A three-helix minibinder against the bacterial S23 ribosomal protein

The target was the S23 ribosomal protein from Bacteria, or possibly one domain of it. The chain used here was:
Target sequence: MKIEKFEDIIAWQKAKELTLLSYRNFSCIKDYSFKDQINRASVSVMNNIAEGYERMGDKEFKKFLYISKGSCGEVRSMLYLALELKYIDKKRV

The binder was a 65-residue minibinder that folds as three helices joined by short loops. It began as:
Starting design: MSEALKFAISQLSLDVELFSDIMENERFKKLVENGDEDLKKAFEDDIEALKKLIELVKKKAEENQ

Predicted structure:
């Protein structure tokens, strides 16, 4: 029986894509507090998925998936703010 | 469609794909099969909310056309 590695899990791969997208799109803004917070939330999605799949117990699996889910909500919340502040429109002048 | 709206749709679509894959995972399915309906509903509700937001963003893009 072979244990899945988190690197092979599509959810983790998508979380990594989300994280890279966040870093790239906000790289040029000068609101460093906003940039730091949204990028940390994106990394949290990625890392908590990885940790959930690394843990063998069902309780720990659920725990880390819920943490990752909460971090996704944080990214979503900050994306609404980024749209209102036009932070996305300023990328790549 | 503006670059800002395309970016928003891309991020939200990645969230939908991410949550959908979690729900297709065998460990997740086993928890639901063993009666954890709250877990199933929590992730289903997020997918629905994400899809509604994608449609809202697309509608905003069409208003600018």

In the starting model, the binder sat against a mostly helical face of the target. Helix 1 ran along the middle of the interface. Its F7 lay among the target's L21, N25, F26, L79 and I88, its L18 and I22 reached A11 with A15, I49 and L65 close by, and its F19 rested on K69 and C72. E17 paired with the target's K14. Around the first turn, N25 hydrogen-bonded to E4 and R27 to the backbone of Y53 and R55. Helix 3 covered the target's Y66, K69, R76 and Y80 with L39, F43, D46 and L53, and D46 formed a salt bridge with K69. All of this is computed, not measured: the structures are models, and the effect of each sequence change was inferred from how favorably a structure prediction model judged the interface. Each mutant was built on the best design so far, called the incumbent here.

The first mutant carried two mutations in helix 1, F7Y and D21S. F7 sat in the apolar patch just described, while D21 packed on the target's I10 and A11 and hydrogen-bonded to the backbone of A11. The pair was predicted to bind about as well as the starting design, which stayed the incumbent. Y7 kept L21 and N25 but lost F26, L79 and I88, while S21 kept all of D21's contacts. Serine is small but still polar, which probably let it stand in for aspartate here.

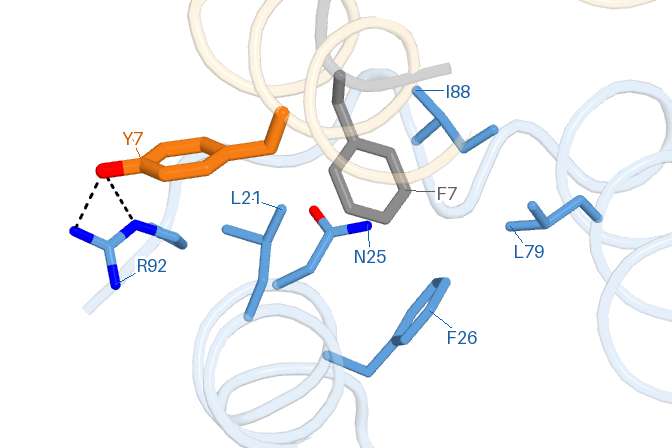
Close-up of F7Y, with the old side chain in gray, the new one in orange and the target's L21, N25, F26, L79, I88 and R92 in blue. Here and below, any dashes link polar atoms that lie close in one sampled model; only those that persist from model to model count as bonds in the text.

Next came A42W, on helix 3. A42 was a small residue that only grazed the target's Y66 and K69. The mutation was expected to hurt badly, and the starting design was kept. W42 did pack on both Y66 and K69, but the neighboring F43 lost its contact with L65. The likely reason is bulk: there seems to have been too little room for a large aromatic ring.

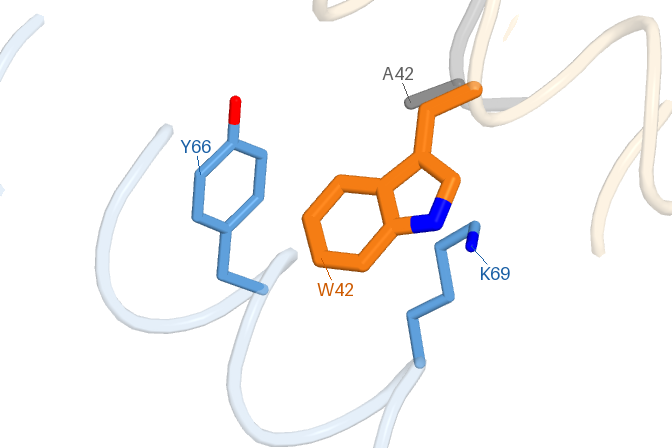
Close-up of A42W, with the target's Y66 and K69.

Another mutant paired E17W with L39W. E17, on helix 1, packed on the target's K14 and formed a salt bridge with it, while L39, on helix 3, packed on Y66. Together the two tryptophans gave a large predicted loss, and the incumbent did not change. The model no longer placed either new side chain with confidence. E17W removed a negative charge facing a lysine and both mutations added bulk, but the pair cannot show which change did the damage.

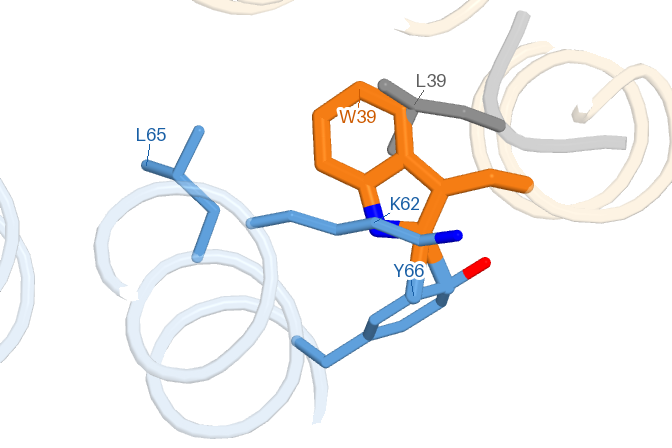
Close-up of L39W, with the target's K62, L65 and Y66.

L5E altered a residue near the start of helix 1 that had no lasting contact with the target. In silico the mutant performed about as well as the starting design, which was retained. E5 made no lasting contact either. That fits a position at the rim, where exchanging an apolar side chain for a charged one should matter little to the interface.

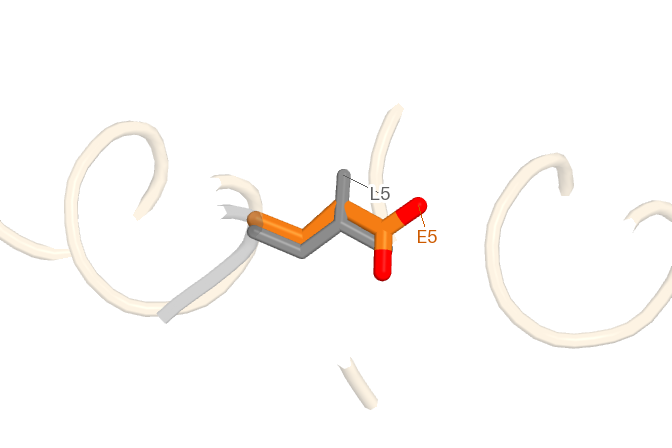
Close-up of L5E, where no target residue is close enough to be drawn.

I22D put an acid near the end of helix 1, where I22 had packed on the target's A11 and L65. This mutant was expected to be a far weaker binder, so the starting design remained the one to beat. D22 could not be placed confidently. The probable cause is simple polarity: a charged side chain is a poor replacement for an apolar one facing alanine and leucine.

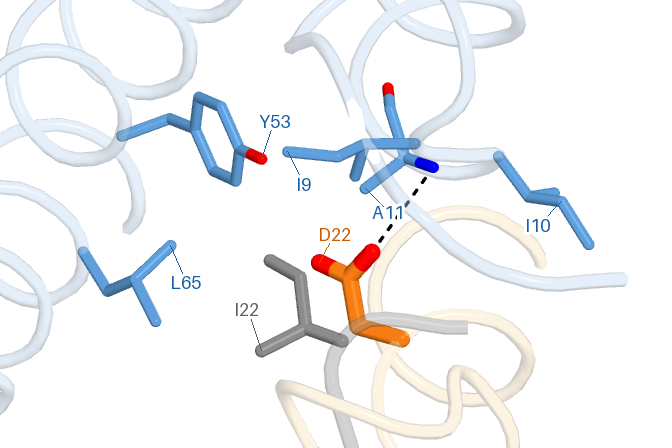
Close-up of I22D, with the target's I9, I10, A11, Y53 and L65.

D21S was then tried alone. As before, D21 packed on the target's I10 and A11 and hydrogen-bonded to the backbone of A11. No clear change in binding was predicted, and the incumbent stood. S21 packed on I10, A11 and K14 but did not form the hydrogen bond this time, and Q11 gained one to the target's N25. With serine level both with and without that bond, the bond does not appear to be decisive.

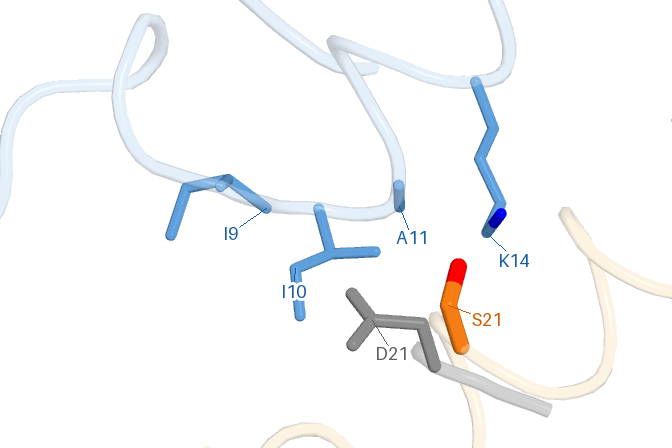
Close-up of D21S, with the target's I9, I10, A11 and K14.

L50N changed a helix 3 leucine that lay only loosely beside the target's R76. The mutant came out level with the starting design, which was kept once more. N50 hydrogen-bonded to R76, and the nearby A49 also came to pack on that arginine. A polar partner for the arginine may have made up for the lost apolar surface, leaving little net effect.

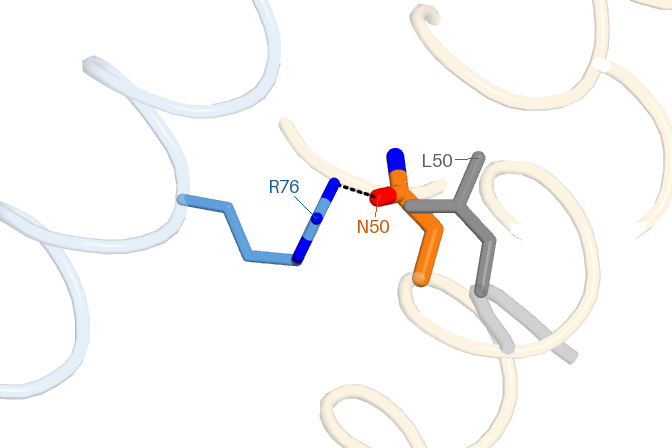
Close-up of L50N, with the target's R76.

D46N, also on helix 3, replaced the aspartate that packed on the target's K69 and formed a salt bridge with it. The mutant was predicted to bind more tightly and became the new incumbent, so N46 was carried forward. N46 still packed on K69, lost the salt bridge and hydrogen-bonded to R76. Elsewhere, D15 reached C72 and F19 touched V45 and S68, while F7 let go of L21. An uncharged amide may suit this spot, but the contacts do not fully explain the gain, since an acid beside a lysine would normally be favorable.

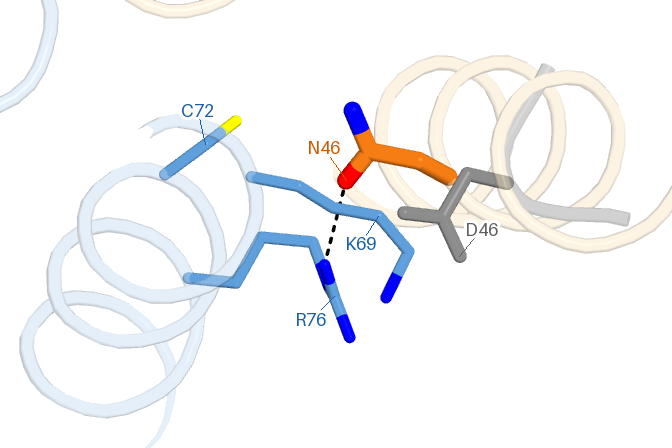
Close-up of D46N, with the target's K69, C72 and R76.

On that background, one mutant trimmed two helix 1 residues with L12V and F19T. L12 packed on the target's L79, and F19 packed on V45, S68, K69 and C72. The double mutant underperformed the incumbent in silico by a wide margin and was dropped. V12 only brushed L79, and T19 had no lasting contact at all. Losing apolar surface at both places probably explains the result, though their shares cannot be separated.

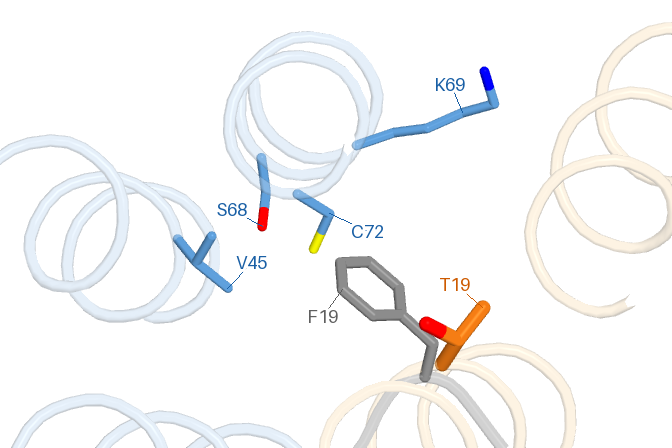
Close-up of F19T, with the target's V45, S68, K69 and C72.

The next mutant joined L14V in helix 1 to N46L in helix 3. L14 packed on the target's L18, and N46 packed on K69 and hydrogen-bonded to R76. A large loss was predicted, and the design with N46 stayed the incumbent. Neither V14 nor L46 was placed with confidence. L46 cannot hydrogen-bond through its side chain and V14 is smaller than leucine, so either could have contributed.

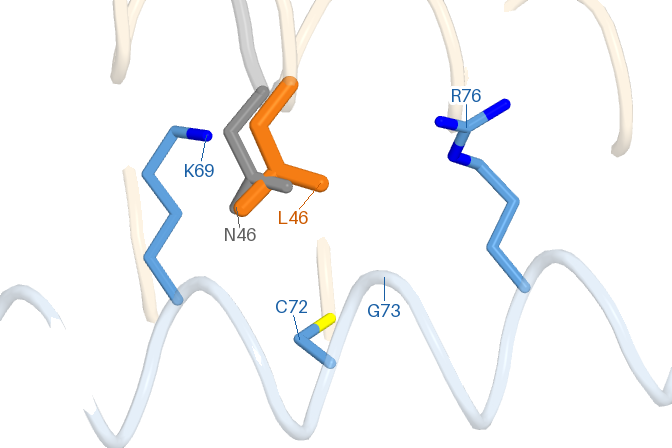
Close-up of N46L, with the target's K69, C72, G73 and R76.

M23L exchanged one apolar side chain for another at the end of helix 1, where M23 had no lasting contact with the target. The predicted binding was essentially unchanged, and so was the incumbent. L23 stayed clear of the target as well. Some contacts shifted nearby, with D21 giving up a salt bridge to K14 for a hydrogen bond to the backbone of A11. So similar a swap, away from the target, would be expected to do little.

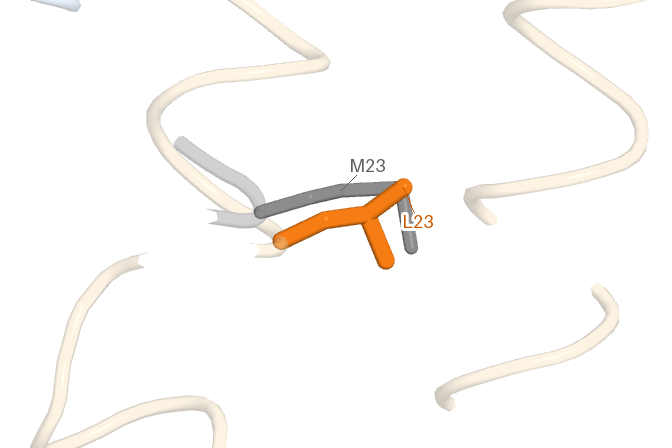
Close-up of M23L, where no target residue is close enough to be drawn.

L5E came back, now together with A42S. In the incumbent of that moment, L5 packed on the target's I88 and A42 on Y66. The double mutant outperformed the incumbent in silico and replaced it, carrying both E5 and S42 forward. E5 lost touch with the target, while S42 kept its packing on Y66. F7 gained L21 and S22, and D21 regained its hydrogen bond to the backbone of A11. Serine is small and polar, which may suit a tight place beside a tyrosine. L5E alone had been neutral in the starting design, which hints at a role for serine, but A42S was never tried by itself.

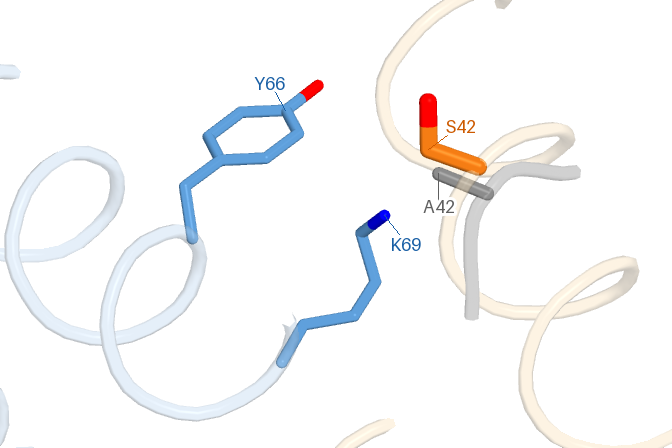
Close-up of A42S, with the target's Y66 and K69.

Q11M lay in the middle of helix 1, where Q11 packed only on the target's L18. The mutant was expected to be a stronger binder and became the incumbent, with M11 carried forward. M11 packed on L18, L21, S22 and L79, and L50 came to rest on R76, although F7 lost S22 and F26. A flexible, apolar side chain is probably a better match than an amide for a patch rich in leucine.

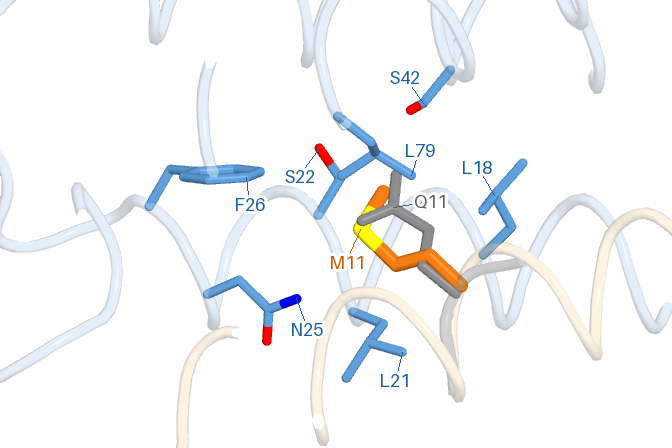
Close-up of Q11M, with the target's L18, L21, S22, N25, F26, S42 and L79.

L18T shortened a helix 1 leucine that packed on the target's A11, K14, A15 and V45. It was predicted to neither help nor hurt noticeably, and the incumbent was unchanged. T18 packed only on A11 but hydrogen-bonded to the backbone of A15. That new polar contact may have offset the lost packing.

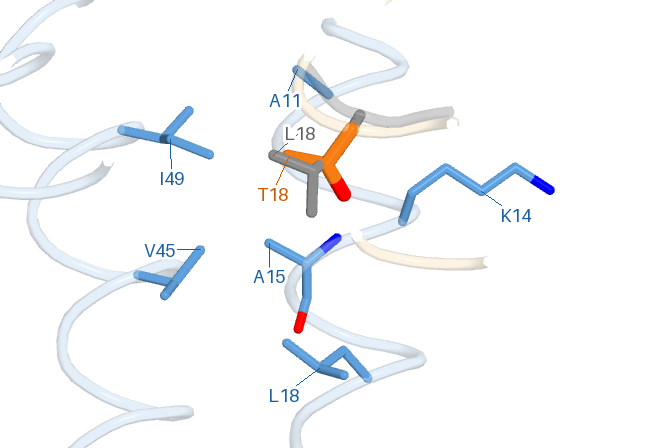
Close-up of L18T, with the target's A11, K14, A15, L18, V45 and I49.

S10R placed a long, positively charged side chain on helix 1, where S10 had only skimmed the target's L21. The prediction was again a near tie, and the incumbent held. R10 packed on L21, and R27 gained a hydrogen bond to the backbone of M56. The extra contact with L21 may have brought little because arginine's charge finds no partner in a leucine.

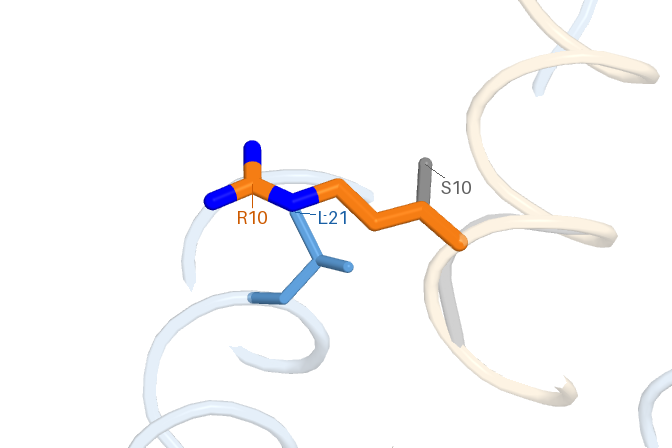
Close-up of S10R, with the target's L21.

N46D restored the original aspartate on helix 3, in a design that now also had E5, M11 and S42. Here N46 packed on the target's K69. The mutant was predicted to bind more weakly, and N46 was kept. D46 rebuilt the salt bridge with K69, yet D15 lost L18 and C72, and F19 lost S68. This mirrors the earlier D46N result. The salt bridge seems not to repay what the acid costs here, though the contacts do not show what that cost is.

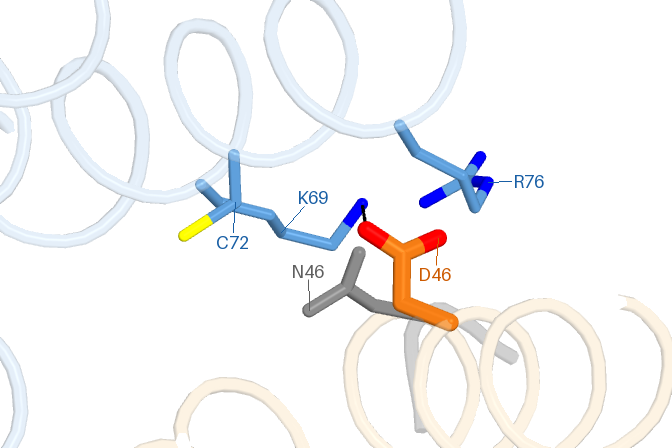
Close-up of N46D, with the target's K69, C72 and R76.

F7K put a positive charge near the start of helix 1, where F7 packed on the target's N25 and I88. Predicted binding stayed about level, and the incumbent was retained. K7 still packed on N25 but lost I88, while M11 reached F26 and L14 reached L21. Those neighboring apolar contacts may have compensated for the lost phenyl ring.

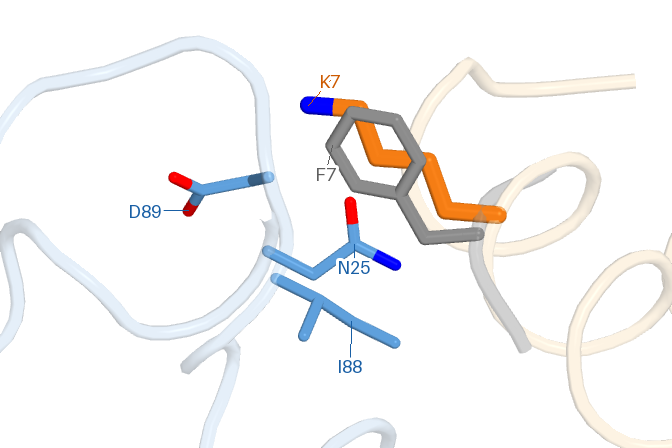
Close-up of F7K, with the target's N25, I88 and D89.

One more double mutant combined F7Y with R27N. F7 again packed on the target's N25 and I88, while R27, at the start of helix 2, packed on F61 and hydrogen-bonded to the backbone of R55. A plain loss was predicted, and the incumbent survived. Y7 kept both of its contacts. N27 still packed on F61 but lost the hydrogen bond to R55, and N25 of the binder lost its bond to E4. Asparagine is shorter than arginine, so R27N is the likelier source of the loss, but it was not tested alone.

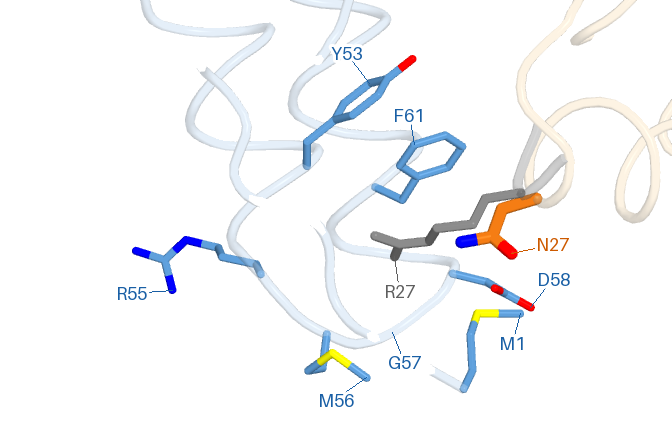
Close-up of R27N, with the target's M1, Y53, R55, M56, G57, D58 and F61.

The best design overall was therefore the one carrying L5E, Q11M, A42S and D46N, and it was predicted to bind far more tightly than the starting design.
Final design: MSEAEKFAISMLSLDVELFSDIMENERFKKLVENGDEDLKKSFEDNIEALKKLIELVKKKAEENQ

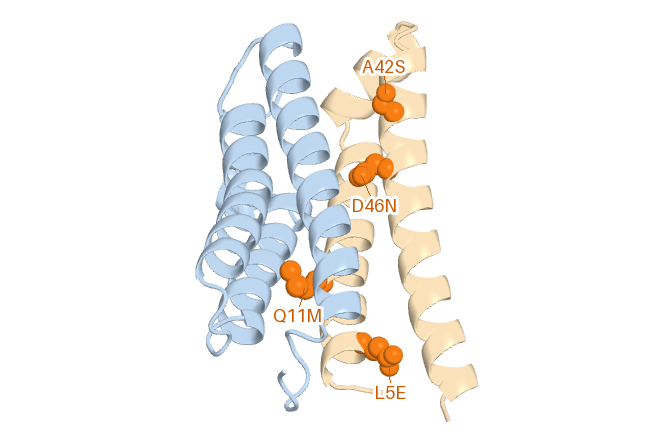
The whole final complex, with the target in pale blue, the binder in pale orange and the side chains that differ from the start shown as orange spheres.

Taken together, the predictions favor a binder whose first helix offers this target an apolar stripe. Position 22 needs an apolar side chain against A11 and L65, and a charge there should be avoided. Position 11 does well with a flexible apolar residue such as methionine among L18, L21 and L79. L12, F19 and L14 also face the target and are best left large and apolar, although each was reduced only alongside another mutation, so their separate weights are unknown. Position 18 is more forgiving, since threonine held level with leucine.

On the third helix, position 42 should stay small: tryptophan was predicted to be very harmful, while serine appeared in a better design, though together with L5E. Position 46 favors asparagine over aspartate, a preference seen in both directions, so a salt bridge with K69 is not a safe goal in itself. Leucine at 46 was tried only with L14V and stays in doubt. Bulky tryptophans at 17 and 39 are a poor bet as a pair, and keeping E17 opposite K14 and L39 on Y66 is the cautious choice. R27, which reaches the backbone near R55, is also worth keeping, with the caveat that its loss was tested only beside F7Y.

The edges leave more freedom. Positions 5, 10 and 23 accepted changes with little predicted effect, as did 7, 21 and 50, even though those three touch the target. Such places could be used to adjust other properties of the binder, while the apolar stripe, the small residue at 42 and the amide at 46 are left in place.